# Design review: a nanobody against a Salmonella DUF4102 protein

The starting design was a 120-residue nanobody (VHH), modelled against the strands of a DUF4102 domain-containing protein from Salmonella enterica, possibly just one domain of it. Nothing was measured in a lab: the structures were predicted, and each effect was judged from the computed interface.

Target: MCISSHGVYTFLADTKLRKAPGKKRDQIKVISDAHGLNVRLSTSGSITFFYRYRWNGKAARLTIGDYPTISLSHARERRQQFRSWLTEGLDPRRHVVAQ

Starting nanobody: QVQLQESGGGLVQAGGSLRLSCAASGSTFGILEMGWYRQAPGKQRELVAAINSLGGTDYANSVKGRFTISRDNAANTVYLQMNSLKPEDTAVYYCNVLKISDTDRLEDYWGQGTQVTVSS

Backbone model:
Amino acid sequence: MCISSHGVYTFLADTKLRKAPGKKRDQIKVISDAHGLNVRLSTSGSITFFYRYRWNGKAARLTIGDYPTISLSHARERRQQFRSWLTEGLDPRRHVVAQ
Amino acid sequence: QVQLQESGGGLVQAGGSLRLSCAASGSTFGILEMGWYRQAPGKQRELVAAINSLGGTDYANSVKGRFTISRDNAANTVYLQMNSLKPEDTAVYYCNVLKISDTDRLEDYWGQGTQVTVSS
């Protein structure tokens, strides 16, 4: 069995994103990367990265930006920054605004 | 709306095993993550294990190596295999589903809870 960086370790692959823009859908689709990074595929074909986390027990989301303007690698860098803030006890939603 | 059907709780001796199941039905599009939380008397509800739509998992440190979460995406069903159970695992276990609605709102759904009791 060959181990690849694609999908087997819950990582989103660039090849999947490159084929997605403009693709119409009957329903919204969400594809997860690792550690709270997600991409939302709209019914009209737009692609939006967001970070999902919990703050004081409540589910929270922070929009990062749209693909391809925001690359997958950039979205992952943002995710890592937000995870770091959570580890320090800072709410990414509020800390992003303060920066 | 999402409806959650939990099963598999009960009483077990320390060192034993249980398997929890939770099936999601209704408006199941947009599910980001399914998982299990637990709450012991007088404590805050805490994450036990979660699994996302690509199979990525997250575990509380206290259950790593003993508990395994898995998911049947076609059935929108999540399972928690709990091995080597300890008395400190005693709690009400809640299934959780987190989704994005068709109006782009984050929605959080909880089961009614199932009691897991681990006796010495």

Numbering is sequential along each chain, not an antibody scheme. Residues belong to the binder unless marked as the target's.

CDR3 supplied much of the interface, with D104 forming salt bridges to target R40 and R61, D108 pairing with target R54, and L98, I100 and L106 packing nearby. In CDR1, E33 paired with target R52, while L32 lay against target V30 and F50. CDR2 rested on target S32, and framework Y37 and W110 met target R54.

Each mutant was built on, and compared with, the best design so far, called the baseline.

## 1. G56L

After G56L, the binder showed about the same predicted affinity as the baseline. G56 in CDR2 had made no steady contact, whereas leucine packed against target F11. The added hydrophobic contact brought no clear benefit, and the substitution was not kept.

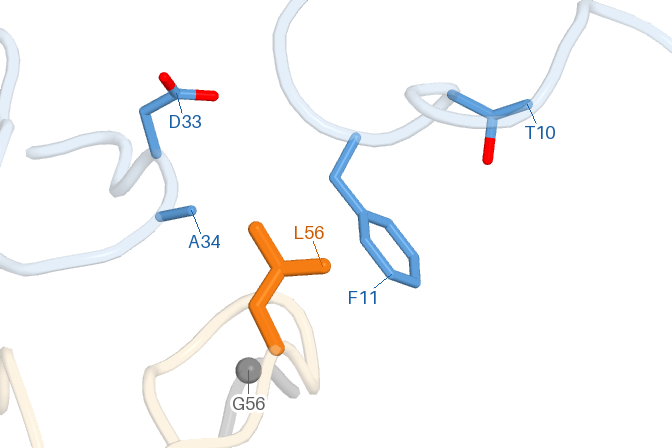
G56L near target T10, F11, D33 and A34, with the old side chain gray, the new one orange and target residues blue. The close-ups each come from a single predicted structure, whose polar contacts are dashed; a bond that most other predictions lack is treated as absent in the text.

## 2. G30S, I100T, D104Y

Given G30S, I100T and D104Y, the binder was predicted to bind far worse. G30 had only grazed target V30, but I100 had packed against target V30, F50 and R61, and D104 had paired with target R40 and R61. The mutant could not be placed reliably. Losing both hydrophobic surface and charge was a plausible cause, though the effects could not be separated.

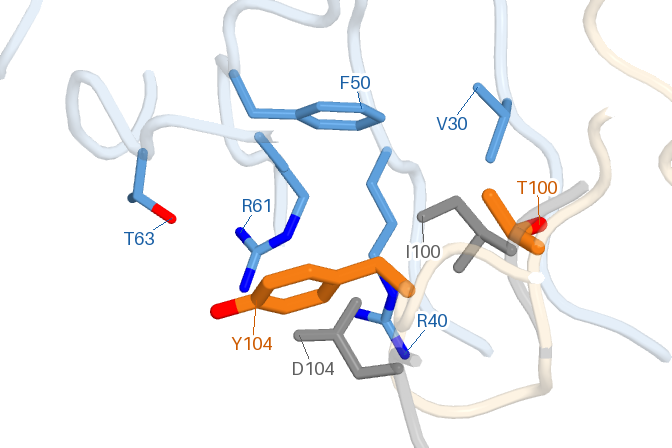
D104Y and I100T with target V30, R40, F50, R61 and T63.

## 3. L54F, G56R, L98D

What L54F, G56R and L98D did to predicted binding was reduce it. L54 had rested on target S32, L98 had packed against target R52, and G56 had been free. No dependable pose emerged to show whether the larger CDR2 side chains or the replacement of leucine packing with an acid mattered more.

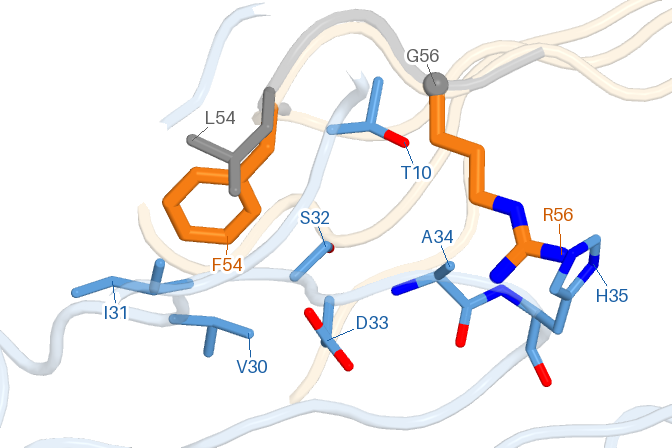
L54F and G56R, laid onto the earlier design's pose, near target T10 and V30 through H35.

## 4. E33Y

E33Y was strongly unfavorable for predicted binding. E33 had formed a salt bridge with target R52, and the tyrosine mutant had no convincing docking position. An aromatic ring can stack on arginine but cannot balance its charge, which suggested that the acid mattered here.

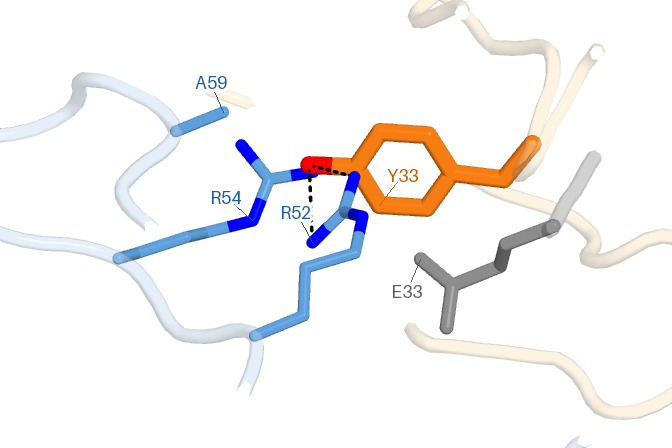
E33Y with target R52, R54 and A59.

## 5. E33R, S53G

After E33R and S53G, the binder showed a large loss in predicted affinity. E33 had paired with target R52, while S53 had only brushed target V30, I31 and S32. The mutant's placement was uncertain. Arginine facing arginine would be expected to repel, although the added flexibility of glycine may also have contributed.

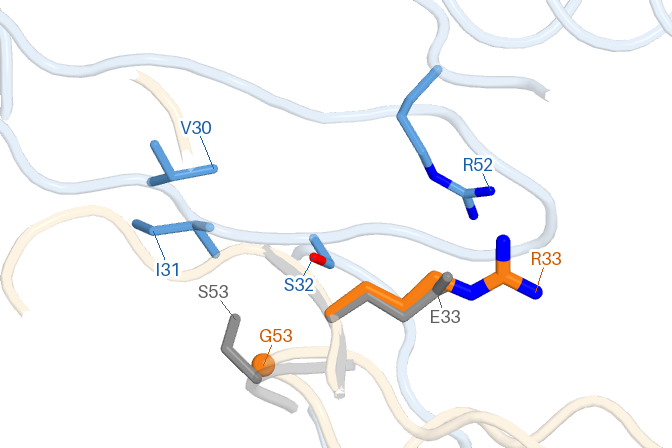
E33R and S53G, laid onto the earlier design's pose, with target V30, I31, S32 and R52.

## 6. S101T, D102G, D104E

With S101T, D102G and D104E, the binder was expected to bind far worse. S101 and D102 had lightly touched target I28, with D102 also near target R40, while D104 had paired with target R40 and R61. No reliable complex was found. Glutamate preserved the charge, so its longer reach or an altered CDR3 shape may have been responsible.

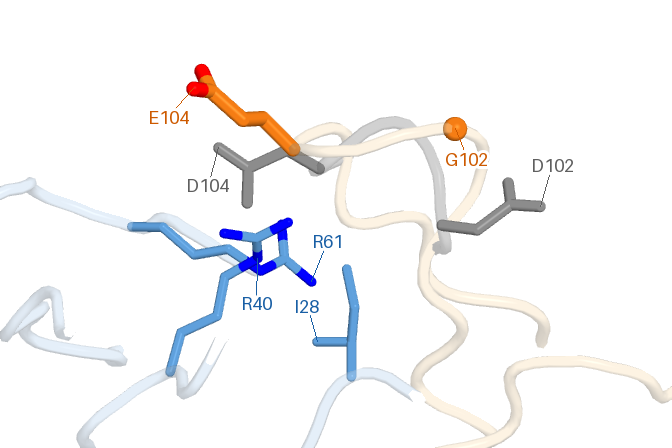
D104E and D102G with target I28, R40 and R61.

## 7. D102G

D102G alone reduced predicted binding, though less severely than mutant 6. D102 had only skimmed target I28 and R40, yet the pose became uncertain without it. Those slight contacts did not explain the loss. The aspartate may have steadied the loop or complemented the target's positive charge.

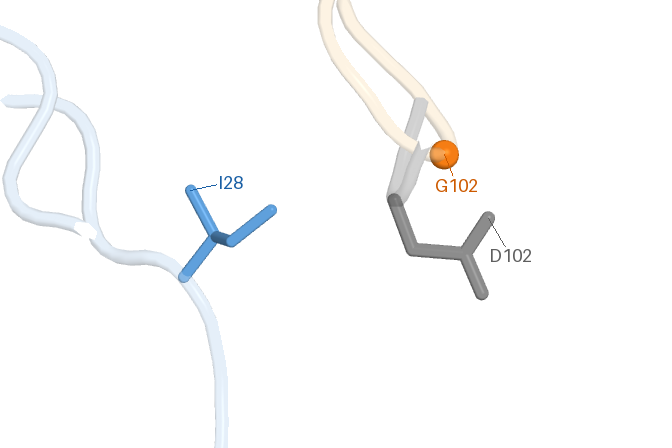
D102G beside target I28.

## 8. L98Q, L106Q

L98Q with L106Q was strongly unfavorable in the prediction. L98 had packed against target R52, and L106 against target A59 and A60. The mutant did not settle into a trustworthy pose. Glutamine is similar in size but polar, so at least one of these sites probably needed a hydrophobic side chain.

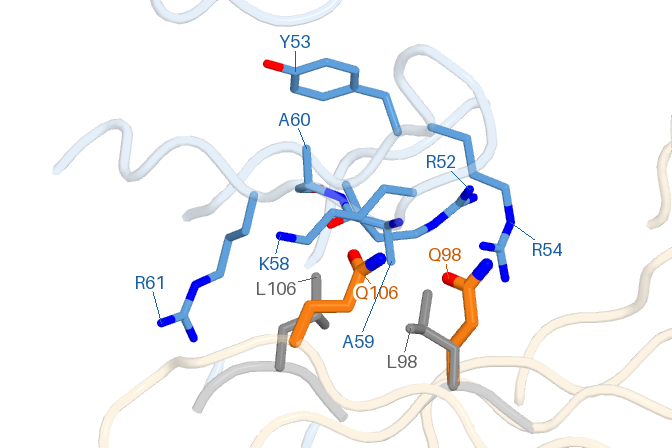
L106Q and L98Q, laid onto the earlier design's pose, with target R52 through R54 and K58 through R61.

## 9. L106W

After L106W, predicted affinity fell far below the baseline. Leucine had fitted against target A59 and A60, while the tryptophan mutant could not be docked with confidence. Hydrophobicity alone was apparently insufficient, and the bulky indole may not have fitted against this strand.

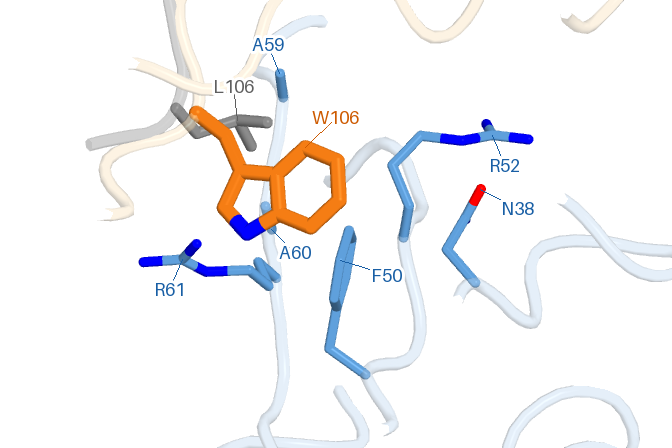
L106W, laid onto the earlier design's pose, with target N38, F50, R52 and A59 through R61.

## 10. L54A

Given L54A, the binder was predicted to bind better. Leucine had packed on target S32, and alanine kept that contact while also meeting target F11. The smaller side chain probably let CDR2 sit closer. This mutant became the baseline.

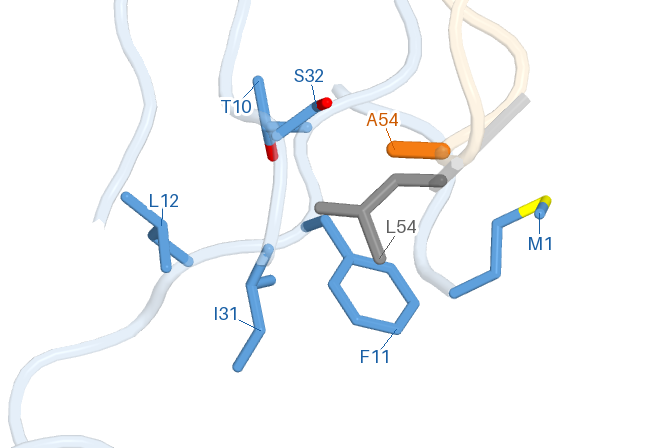
L54A with target M1, T10, F11, L12, I31 and S32.

## 11. D104Y

D104Y alone sharply reduced predicted binding. D104 had packed on target R40, formed salt bridges with target R40 and R61, and made a backbone hydrogen bond with the latter. With tyrosine, no credible pose remained. This substitution from mutant 2 was thus damaging by itself, probably because a bulky neutral ring could not replace a compact acid between arginines.

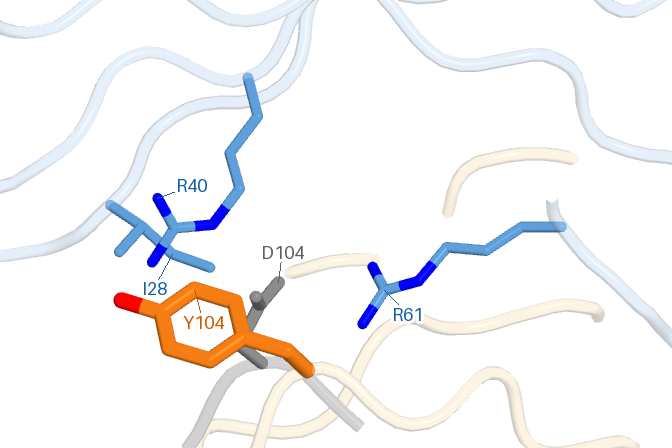
D104Y, laid onto the earlier design's pose, with target I28, R40 and R61.

## 12. E33F, I100L

E33F with I100L was highly unfavorable for modelled binding. E33 had paired with target R52, and I100 had packed on target F50. The mutant's position was unresolved. Loss of the acid could account for the result, as with E33Y, leaving the effect of I100L unknown.

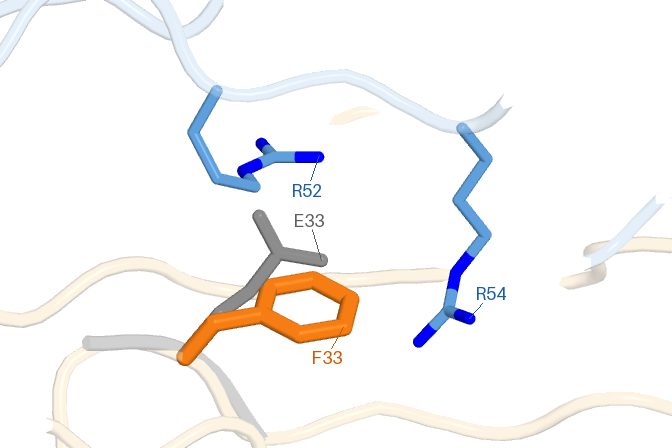
E33F, laid onto the earlier design's pose, with target R52 and R54.

## 13. L32I, G56L, T103S

After L32I, G56L and T103S, the binder showed a gain in predicted affinity. Compared with leucine, I32 kept target F50 but lost target V30. L56 packed on target F11 and A34, where glycine had only grazed target Y9. Neither residue at 103 made steady contact.

Elsewhere, S53 gained a hydrogen bond to the backbone of target S32, D102 gained a backbone hydrogen bond with target R40, and D108 packed on target A59. The loops seemed to have seated better, but no single substitution could be credited, and G56L had been neutral earlier. All three were carried forward.

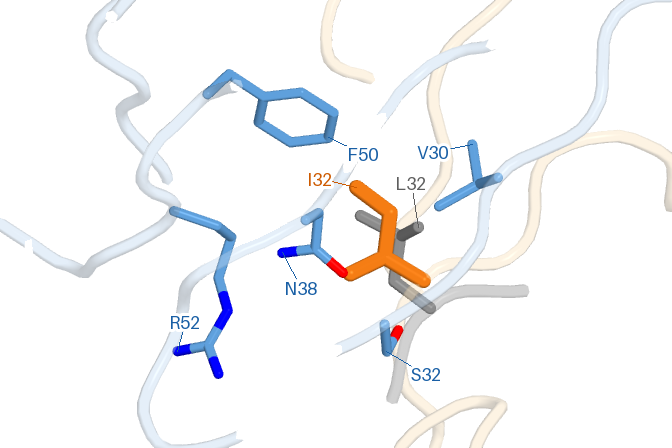
L32I with target V30, S32, N38, F50 and R52.

## 14. F29L, S53P, A54T

With F29L, S53P and A54T, the binder was expected to bind far worse. L29 only brushed target Q27, where phenylalanine had packed. P53 lost serine's hydrogen bonds to target S32, and T54 lost alanine's packing on target F11 and S32.

I100 gained contact with target V30, but the hydrogen bonds from N52 to target D33 and from D102 to target R40 disappeared. Proline has neither a hydroxyl nor a backbone NH, and threonine is bulkier than alanine, so either may have unseated CDR2.

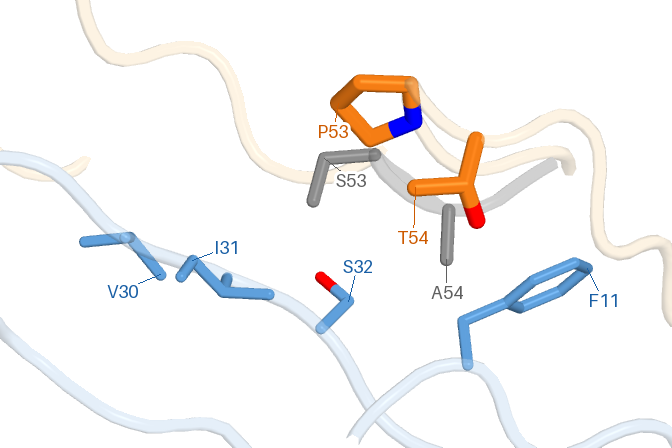
S53P and A54T with target F11, V30, I31 and S32.

## 15. G30W, L106V, D108W

Together, G30W, L106V and D108W greatly reduced predicted binding. G30 had skimmed target I28 and V30, L106 had packed along target A59 through R61, and D108 had paired with target R54 and packed on target A59. No firm pose was obtained. Added bulk, shorter reach at 106 and the missing acid were all possible causes.

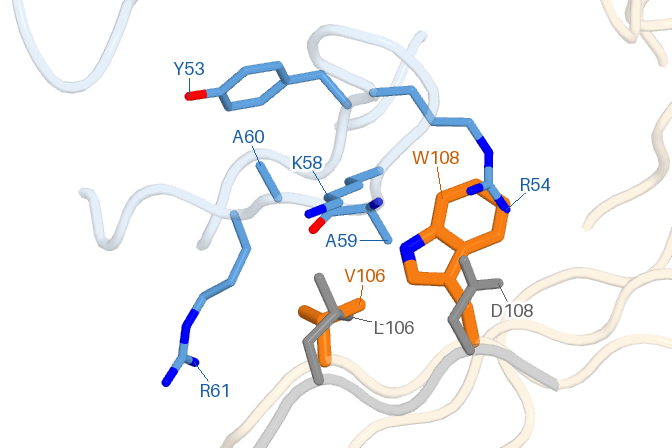
D108W and L106V, laid onto the earlier design's pose, with target Y53, R54 and K58 through R61.

## 16. F29S, D58R

F29S with D58R was favorable for predicted binding. S29 still packed on target Q27, so that contact needed no ring. D58 had made no steady contact, while R58 sat near the like-charged target R52, which would ordinarily be a liability. I32 gained packing on target R52, and L98 gained target A59 as D108 lost it. These shifts did not clearly explain the improvement. Both substitutions entered the baseline.

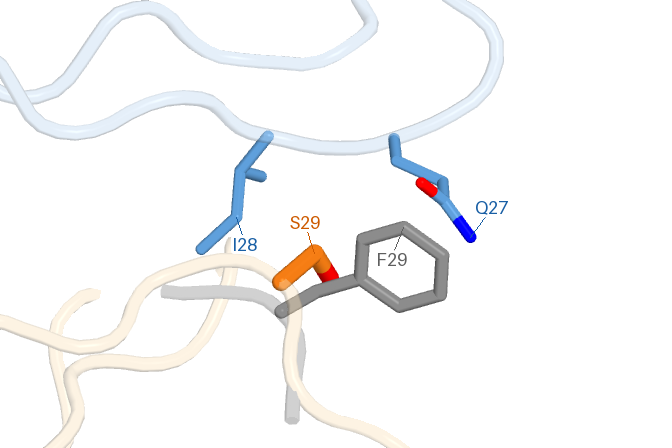
F29S with target Q27 and I28.

## 17. S29W, E33Q, S101L

After S29W, E33Q and S101L, the binder showed a large loss in predicted affinity, and it docked differently. Position 29 moved from target Q27 to target H95. In place of the salt bridge to target R52, Q33 hydrogen-bonded to target Q81 and packed on target W85. L101 lost serine's light contacts with target I28 and R40. The result fitted a need for charge at 33, though it did not isolate that effect.

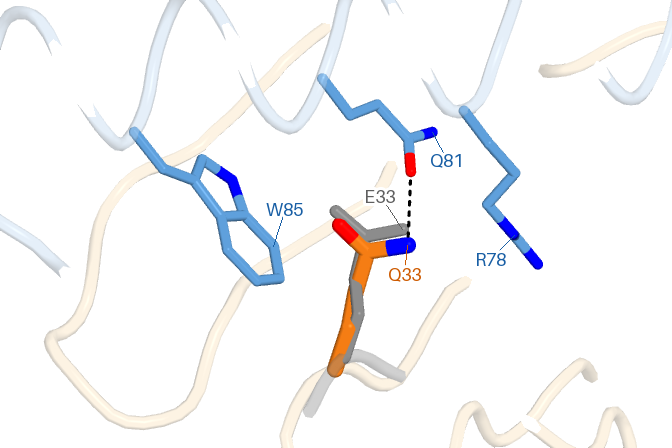
E33Q, with the old binder laid onto the new pose, near target R78, Q81 and W85.

## 18. N52S, S53W

Given N52S and S53W, the binder was predicted to bind worse. N52 had packed on target S32 and hydrogen-bonded to the backbone of target D33, whereas S52 scarcely reached target S32. W53 gave up serine's hydrogen bonds to target S32 and only grazed target V30. Packing was also lost from I32 to target R52, A54 to target S32 and L56 to target A34, suggesting that CDR2 had loosened.

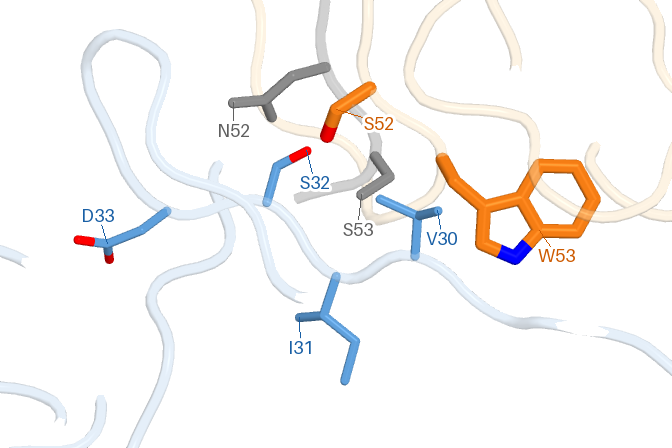
S53W and N52S with target V30, I31, S32 and D33.

## The final design

Mutant 16 was the best overall, carrying F29S, L32I, L54A, G56L, D58R and T103S. It was predicted to bind far better than the start, with moderate confidence in the interface.

Final nanobody: QVQLQESGGGLVQAGGSLRLSCAASGSTSGIIEMGWYRQAPGKQRELVAAINSAGLTRYANSVKGRFTISRDNAANTVYLQMNSLKPEDTAVYYCNVLKISDSDRLEDYWGQGTQVTVSS

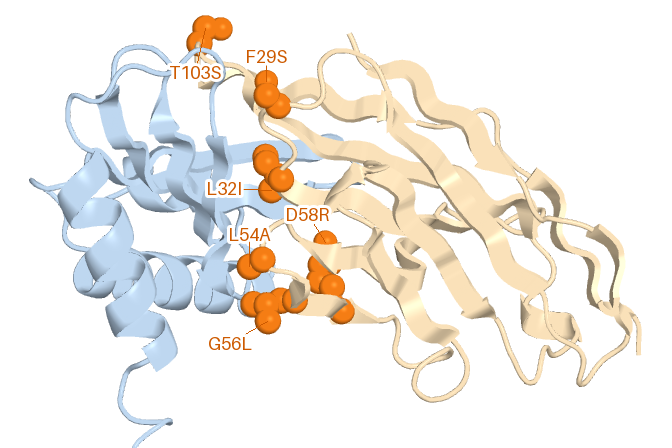
The final complex, with the target pale blue, the binder pale orange and side chains that differ from the start as orange spheres.

## What the target wants

The predictions favored acids facing the target's arginines: E33 against target R52, D104 against target R40 and R61, and D102 beside target R40. Single substitutions supported each of these. D108 also paired with target R54, alongside hydrogen bonds from Y37 and N96, but was never changed alone.

Around those charges, the favored designs had medium-sized aliphatic side chains: I32 and I100 on target F50, L98 on target R52 and A59, and L106 along target A59 through R61. In CDR2, they used N52 and S53 to hydrogen-bond with the strand at target S32 and D33, and a small alanine at 54. The separate value of S29, I32, L56, R58 and S103 remained unresolved.

The predictions argued most directly against removing the acids at 33, 102 and 104 or placing tryptophan at 106. Combined substitutions also cautioned against polar residues at 98 and 106, proline or tryptophan at 53, and added bulk at 54.